# Worked Problems in Binder Design: A Helical Minibinder on a C39 Peptidase Domain

## The two chains and the site

The target is a Peptidase C39 domain-containing protein from Desulfovibrionaceae; the sequence may be one domain of it. C39 peptidases are a family of bacterial cysteine proteases.

Target sequence: MVMERVIQENATGCGLACVAMVARVPYAEVRSLAVEHLGFDSIGPFYTDLDDLRYMLDWYGYGVLRWTPFKSYDSVSPLCVLEIERSGIYNHWVLLIKCALDRYVLDPFPDVKTERRRDWWRLRPISYANIIKL

The binder is a minibinder of 71 residues.

Starting design: GLLELRSLMRKAQPAVYEGESDEVFEAKLKAFEDYYEEHKEDNGEEFRAFYVKKRAELLELAAEARRLAAQ

Co-folded model of the target and the binder:
């Protein structure tokens, strides 16, 4: 199963992009869901929290398991959303994929030039939630 | 109903993340609180549960922002 990186189209849209990657829908479709069902203004900002991610992923038929403090990359499932520590109070959302022979991050931040980041040890994840198909 | 309550929460949250004044945050929080009190009798458990959880979260975010600013 190949997962395609989605680049966030709003400065605060990393959570929307993670949902778009998992659900395999355009970023703008997820943004419309957020505006129509989660009360976001159409021009943002799109600061998504854990409840927002769970709602949107559930909408597309994906379960988000219990939010858990990050311990190691070995302990997470093959597909999860990671909360990455940033400066300030708002953190960054990325998607982690583990396959038999590979482990990579899809980072929706436009300044990241690599489609699949394999330097995942440089990230500072603080929490994660495993994702399952329902 | 719940959609409007969510919208008011979305206005208050950025005041904290973007470092707007305490007065701006408190005004947006008050709008969120006033809408809940006005409409709580016309809405069900999901409306109440959302309000209780998100109000607590907004207050915790504001407290954390104040702690970071004091460093």
């Amino acid at each position: 199963m190949v997962m395609e990186r989605v680049i966030q189209e709003n400065a605060t849209g990393c959570g929307l992009a993670c949902v778009a990657m998992v659900a395999r829908v355009p970023y703008a479709e997820v943004r419309s869901l957020a505006v129509e069902h989660l009360g976001f203004d159409s021009i943002g900002p799109f600061y998504t929290d854990l409840d927002d991610l769970r709602y949107m992923l559930d909408w597309y038929g994906y379960g988000v398991l219990r939010w858990t403090p990050f311990k190691s990359y070995d302990s997470v499932s093959p597909l999860c959303v990671l909360e990455i520590e940033r400066s300030g109070i708002y953190n960054h959302w990325v998607l982690l994929i583990k396959c038999a022979l590979d482990r990579y991050v899809l980072d929706p931040f436009p300044d990241v030039k690599t489609e699949r980041r394999r330097d995942w040890w440089r990230l500072r994840p603080i929490s994660y939630a495993n994702i399952i198909k329902l | 109903g719940l959609l409007e309550l969510r919208s008011l929460m979305r206005k208050a949250q950025p005041a904290v993340y973007e470092g707007e004044s305490d007065e701006v945050f408190e005004a947006k929080l008050k709008a969120f609180e006033d809408y809940y009190e006005e409409h709580k009798e016309d809405n069900g458990e999901e409306f109440r549960a959302f309000y209780v959880k998100k109000r607590a979260e907004l207050l915790e975010l504001a407290a954390e922002a104040r702690r970071l600013a004091a460093q």

Every structure and outcome here is computed; none has been tested by experiment.

The site combines acidic residues (D49, D51, D52) with greasy and aromatic ones (L38, F40, P45, Y47, I89, Y90). Helix 1 of the binder lies along much of it. L3 touches target H37, R6 touches L38, and P14 touches P45. R10 hydrogen-bonds to the backbone of L38, rests on G39 and F40, and forms a salt bridge with D52. Y17 sits against Y47, I89 and Y90, while E18 hydrogen-bonds to Y47. On helix 3, K53 and K54 pair with target acids, E57 lies near D49 and D51 despite its like charge, and E64 and L68 cover I89.

## Around L38 and I89

What happens when both helices change at once, with R6V + E64F?

Result: predicted binding is far weaker, and the working design stays as it was. R6 had touched L38 and E64 had touched I89; the variant has no trustworthy modelled placement, so neither new contact can be read. Valine removes a positive charge near target acids, a plausible cost, but the pair cannot be separated.

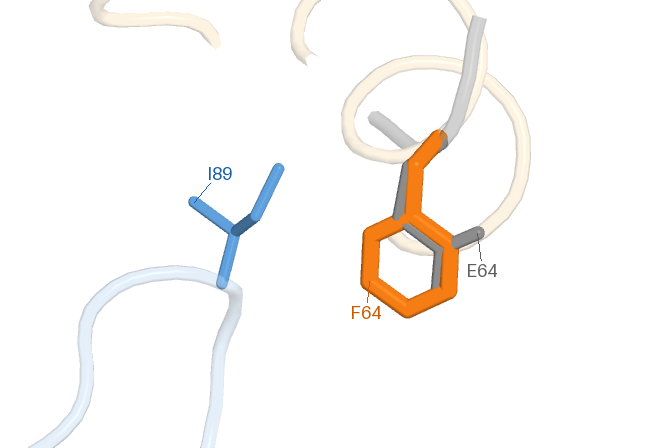
Close-up of E64F laid onto the earlier design's pose, with the old side chain gray, the new one orange and target residue I89 blue. Each close-up shows one of several predicted models, with close polar atoms joined by dashes; the text counts only contacts that most of the models share.

Can a large aromatic ring replace the arginine beside L38, as in R6W?

Result: the calculation strongly disfavors it, and R6 is kept. The arginine's contact with L38 gives way to an interface the model cannot place with confidence. Tryptophan is big and greasy enough for a leucine, so size alone seems insufficient; the lost positive charge may matter more.

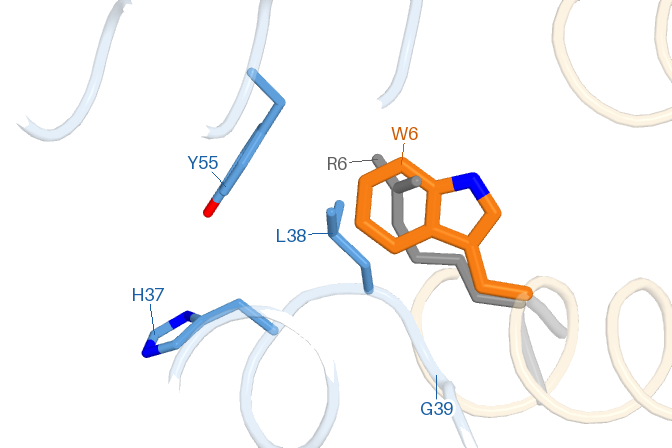
Close-up of R6W with target residues H37, L38, G39 and Y55.

Does a ring that carries a hydroxyl do better, as in R6Y?

Result: predicted affinity decreases sharply, so the working design is unchanged. Again the L38 contact has no reliable replacement. Tyrosine can hydrogen-bond but is normally neutral, which fits the idea that charge counts here.

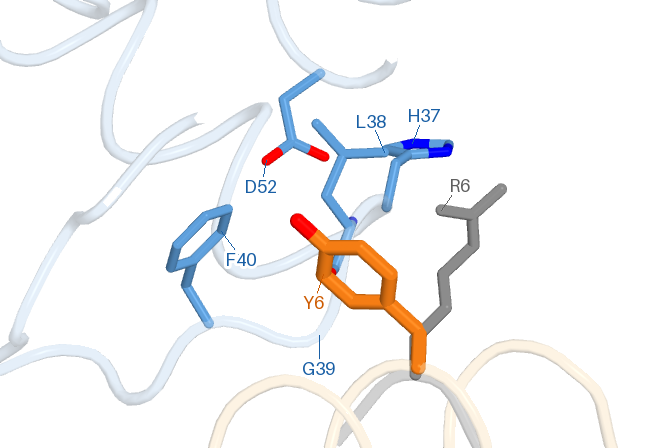
Close-up of R6Y laid onto the earlier design's pose, with target residues H37, L38, G39, F40 and D52.

What of a smaller ring that can sometimes carry charge, joined by a polar change on helix 3: R6H + A65Q?

Result: this variant is predicted to weaken binding greatly and is not carried forward. R6 had touched L38, and A65 had only a marginal contact with I89; no dependable new contacts are modelled. Histidine is mostly uncharged at neutral pH, so it is a poor stand-in for arginine, though A65Q may share the blame.

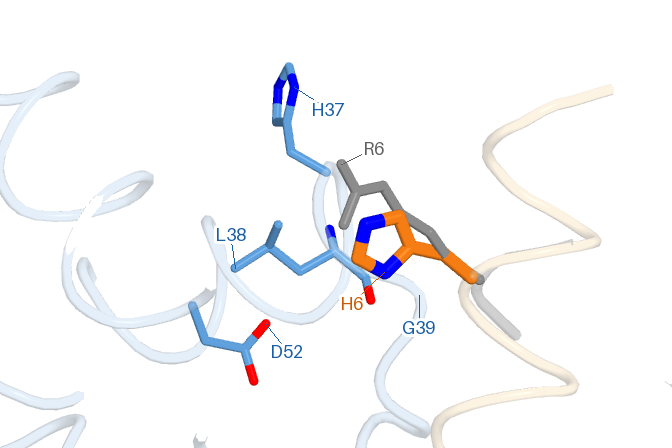
Close-up of R6H laid onto the earlier design's pose, with target residues H37, L38, G39 and D52.

E57 sits near two target acids of the same charge. Does removing it help, in E57V + A65E?

Result: no; predicted binding is much weaker, and both original residues stay. E57V takes away an apparent repulsion from D49 and D51, but A65E adds a negative charge beside I89. With no confident placement, the contacts do not show which substitution does the harm.

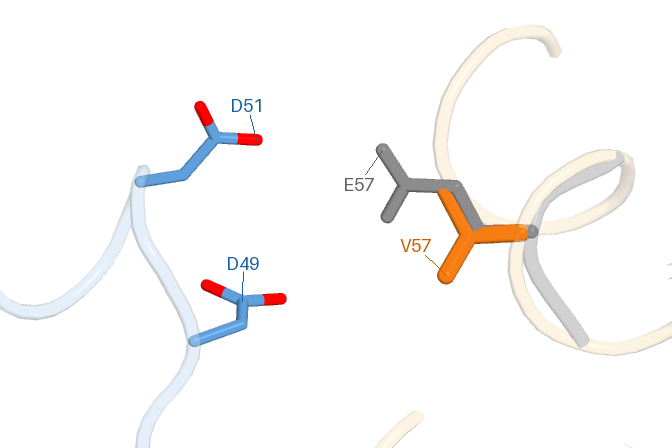
Close-up of E57V laid onto the earlier design's pose, with target residues D49 and D51.

Does tyrosine at position 6 fare differently if helix 3 is trimmed too, as in R6Y + E64A?

Result: the calculation disfavors the pair by a wide margin, and the working design holds. The contacts of R6 with L38 and of E64 with I89 are replaced by nothing the model can support. R6Y alone had a similarly large predicted loss, so the smaller alanine brings no evident rescue.

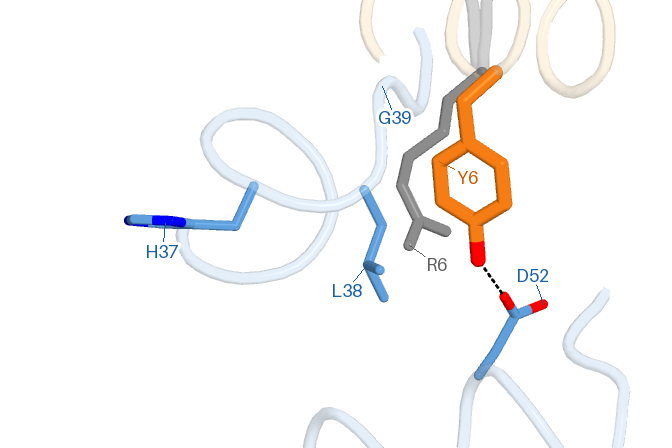
Close-up of R6Y with target residues H37, L38, G39 and D52.

## From Y90 to D52

Y17 touches three target residues. Can a compact greasy side chain do its work, in Y17V?

Result: predicted affinity falls steeply, and Y17 remains. The tyrosine had rested on Y47, I89 and Y90, whereas the valine variant has no reliable pose. Valine is smaller and has no aromatic ring, so it probably covers this patch poorly.

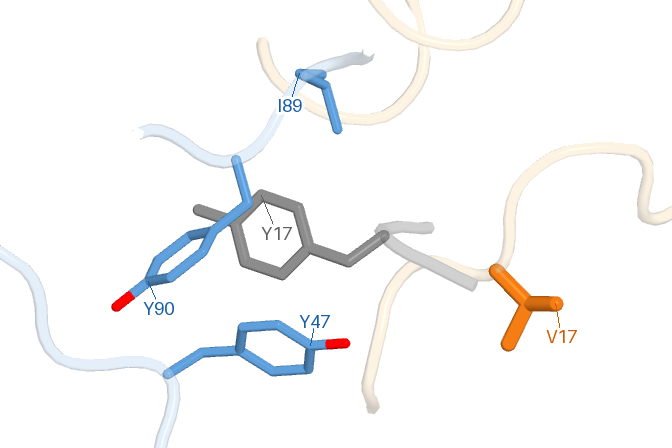
Close-up of Y17V laid onto the earlier design's pose, with target residues Y47, I89 and Y90.

How much depends on the side chain of R10? R10A removes nearly all of it.

Result: predicted binding is far weaker, so the arginine stays. It had supplied the hydrogen bond to the L38 backbone, contact with G39 and F40, and the salt bridge with D52. Alanine can offer neither a side-chain hydrogen bond nor a charge, which likely explains the loss.

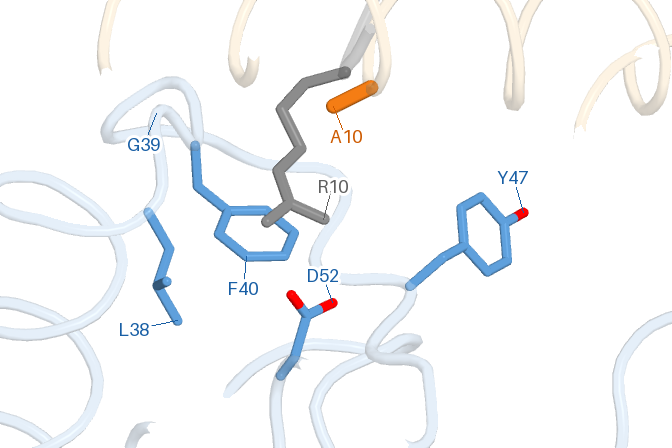
Close-up of R10A laid onto the earlier design's pose, with target residues L38, G39, F40, Y47 and D52.

Could an uncharged polar side chain suffice there, in R10Q + E64P?

Result: the variant is strongly disfavored by the calculation and is dropped. Glutamine could still hydrogen-bond but cannot form the salt bridge with D52. Proline at 64 is a second suspect, since it tends to disrupt helices; the two effects cannot be told apart.

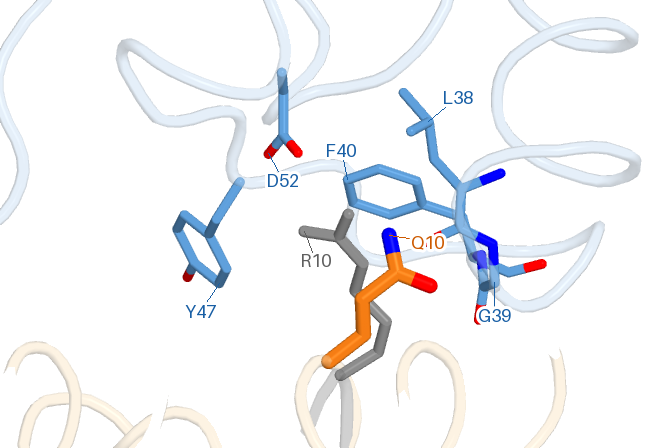
Close-up of R10Q laid onto the earlier design's pose, with target residues L38, G39, F40, Y47 and D52.

What if the polar side chain is shorter and a leucine comes in nearby, as in R10N + E18L?

Result: this variant is predicted to strengthen binding, and it becomes the working design. N10 keeps the hydrogen bond to the L38 backbone and the contact with F40, and it hydrogen-bonds to D52 in place of the salt bridge. L18 gives up E18's contacts with Y47 and meets I43 and G44. The modelled pose also shifts: R6 gains salt bridges with D49, D51 and D52, while L3 leaves H37, R6 leaves L38 and P14 leaves P45. The new charge pairs may account for the gain, but neither substitution can claim it alone.

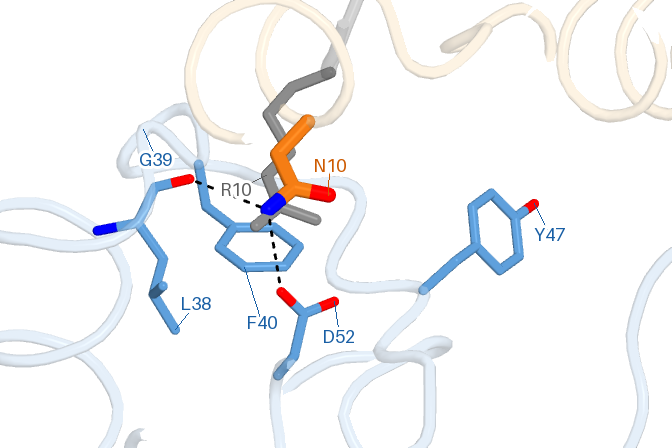
Close-up of R10N with target residues L38, G39, F40, Y47 and D52.

## Helix 3, and helix 1 in its shifted pose

In the new working design, A65 has no steady target contact. Is there room for a slightly larger side chain, A65V?

Result: predicted affinity decreases greatly, and A65 is retained. No confident placement replaces the old one. Valine is bulkier than alanine, so crowding is possible, but the contacts do not explain so large an effect.

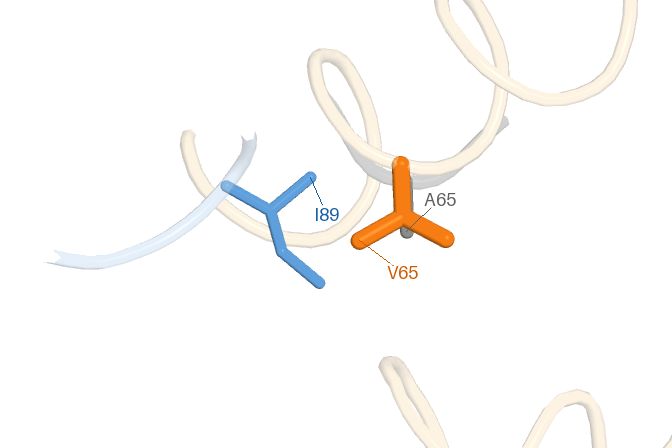
Close-up of A65V laid onto the earlier design's pose, with target residue I89.

Y17 now hydrogen-bonds to T12 and rests on T12 and P45, while L18 meets I43 and G44. Do larger rings suit both places, in Y17W + L18F?

Result: predicted binding is much weaker, and neither substitution is kept. The modelled interface is no longer dependable. Both new side chains are bulkier, so a poor fit is a reasonable guess, though not one that can be pinned on either position.

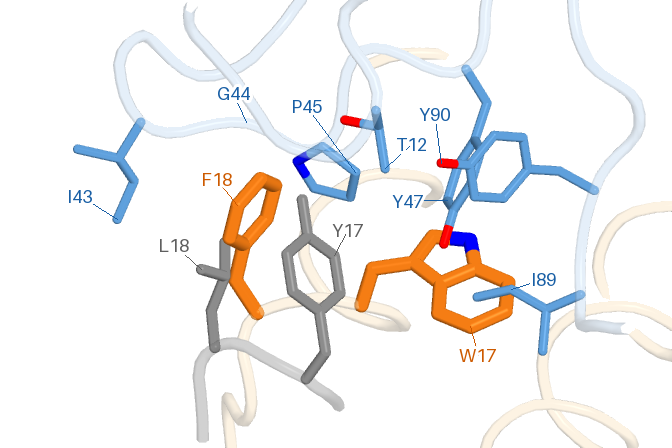
Close-up of Y17W and L18F laid onto the earlier design's pose, with target residues T12, I43, G44, P45, Y47, I89 and Y90.

R6 now pairs with three acids, and N10 bonds to D52 and the L38 backbone. What does R6N + N10W do?

Result: the calculation disfavors it heavily, and the working design stands. Asparagine at 6 has no charge to pair with D49, D51 and D52, and tryptophan at 10 replaces a small polar group with a large, mostly greasy one. Either loss could hurt; the variant does not say which dominates.

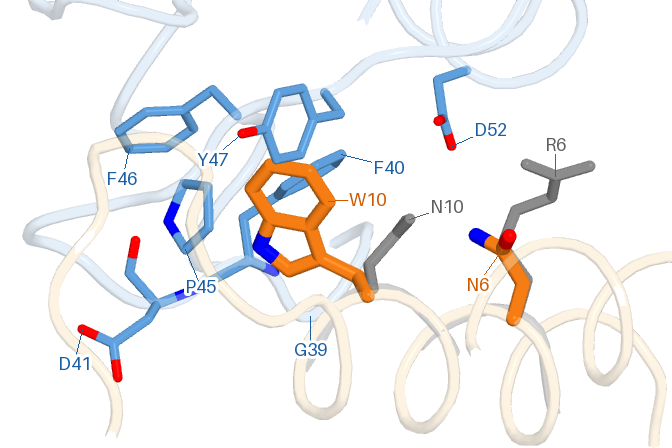
Close-up of R6N and N10W laid onto the earlier design's pose, with target residues G39, F40, D41, P45, F46, Y47 and D52.

Does the shifted pose make R6Y any more acceptable?

Result: no; it is again predicted to weaken binding by a large margin, and R6 stays. This time the arginine's salt bridges with all three acids are at stake, and neutral tyrosine cannot form them. That supports the inference that positive charge is useful here.

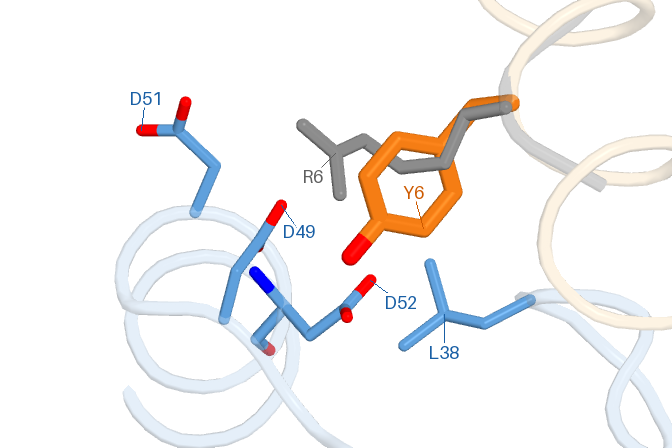
Close-up of R6Y laid onto the earlier design's pose, with target residues L38, D49, D51 and D52.

## Between H37 and Y47

Q13 touches F40, P45 and Y47 and hydrogen-bonds to the backbone of Y47. What does a positive charge add, in Q13R?

Result: predicted binding is stronger, and Q13R joins the working design. R13 keeps the bond to the Y47 backbone and adds salt bridges with D49 and D52, a likely source of the gain. The pose shifts again: L3 returns to H37, R6 to L38 and Y17 to Y47, I89 and Y90, and N10 now touches G39. R6 loses its three salt bridges, so R13 takes over part of that acid pairing.

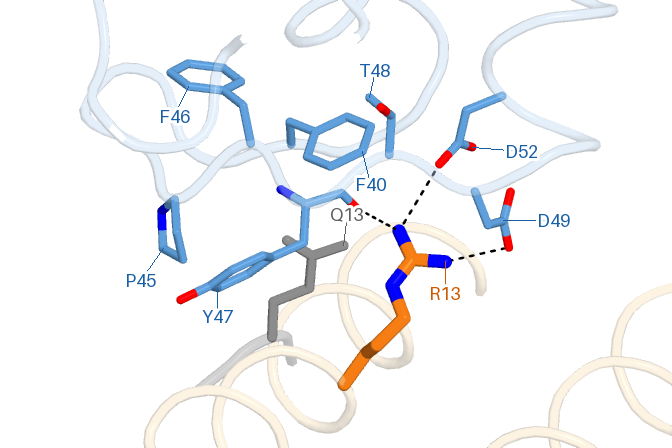
Close-up of Q13R with target residues F40, P45, F46, Y47, T48, D49 and D52.

Can rings at both ends of this stretch improve it, as in L3F + Y17F?

Result: predicted affinity decreases, less drastically than in the failures above, and the working design is unchanged. F3 reaches E36 and G39 as well as H37, and F17 keeps all three of Y17's contacts. More contact does not bring a better prediction here. Losing the tyrosine hydroxyl may contribute, but the contacts do not settle it.

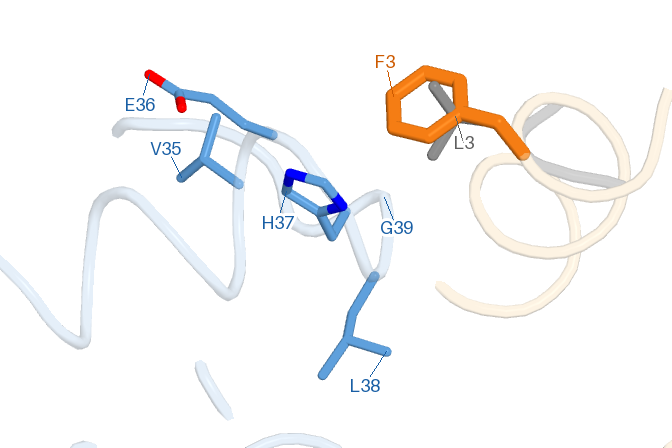
Close-up of L3F with target residues V35, E36, H37, L38 and G39.

With R13 in place, would arginine be welcome again at position 10, in N10R?

Result: the calculation strongly disfavors it, so N10 stays. N10 had bonded to the L38 backbone and touched G39 and F40; the arginine variant has no reliable placement. R13 already pairs with D52, so a second positive charge nearby may be redundant or repelled.

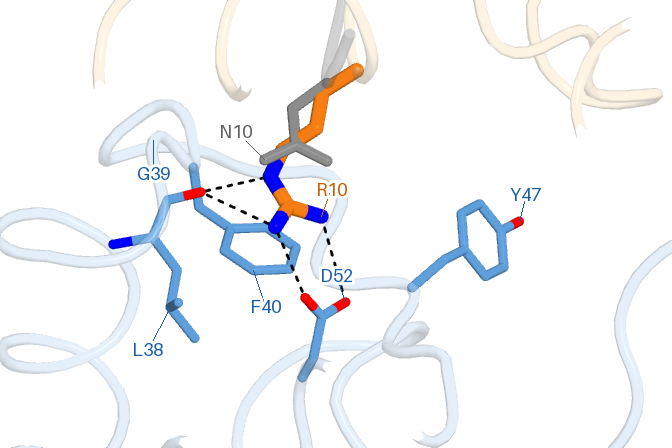
Close-up of N10R with target residues L38, G39, F40, Y47 and D52.

P14 rests on P45 and Y47 from within a helix. What does a small polar residue do there, in P14N?

Result: it is predicted to strengthen binding and is carried forward. N14 keeps P45 but gives up Y47, which L18 now touches, while N10 loses its contacts with G39 and F40. The contacts alone do not explain the gain. Proline fits poorly inside helices, so its removal may ease the fold of helix 1.

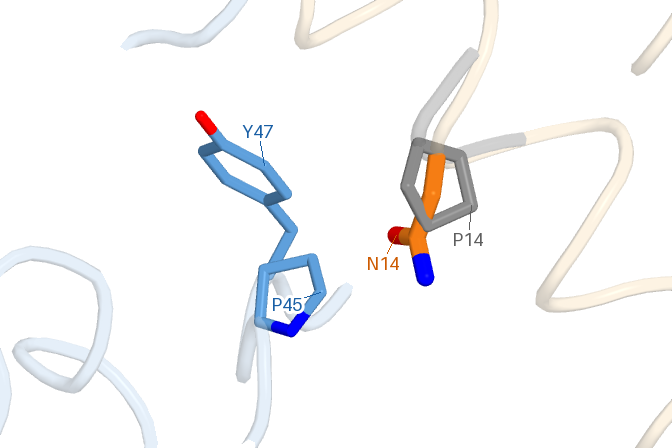
Close-up of P14N with target residues P45 and Y47.

## The assembled interface

The best design overall is the last working design, the start plus R10N + E18L + Q13R + P14N. Its predicted binding is far stronger than the start's, and its modelled interface is confident.

Final design: GLLELRSLMNKARNAVYLGESDEVFEAKLKAFEDYYEEHKEDNGEEFRAFYVKKRAELLELAAEARRLAAQ

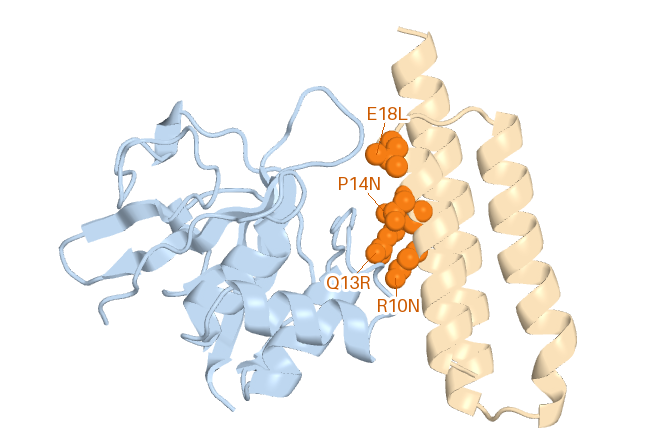
The whole final complex, with the target pale blue, the binder pale orange and the side chains that differ from the start shown as orange spheres.

## What this target wants from a binder

The predictions favor a helix 1 that combines charge, small polar groups and one well-placed aromatic ring. Position 6 wants arginine: every replacement tried fares far worse, with tryptophan and tyrosine tested alone. Position 13 also favors arginine, which can reach the Y47 backbone and pair with D49 and D52.

Position 10 depends on its surroundings. Arginine serves in the start, but asparagine is preferred once R13 is present. Alanine fails alone, while glutamine and tryptophan fail only in combinations. Position 14 favors asparagine over proline. Leucine at 18 belongs to a favored pair, so its own share is unproven.

Position 17 favors tyrosine against Y47, I89 and Y90. Valine alone is much worse; tryptophan and phenylalanine also lose, though each came with a partner. Leucine at 3 suits H37, with the same doubt about phenylalanine.

On helix 3, K53 and K54 answer the target's acids, while L61, E64, A65 and L68 cover I89. Alanine at 65 is best left small, since even valine is strongly disfavored. The changes at E57 and E64 were never isolated, so caution is wiser than a rule. Above all, the predictions advise against giving up R6's positive charge, shrinking Y17, or assuming that a larger side chain with more contacts must bind better.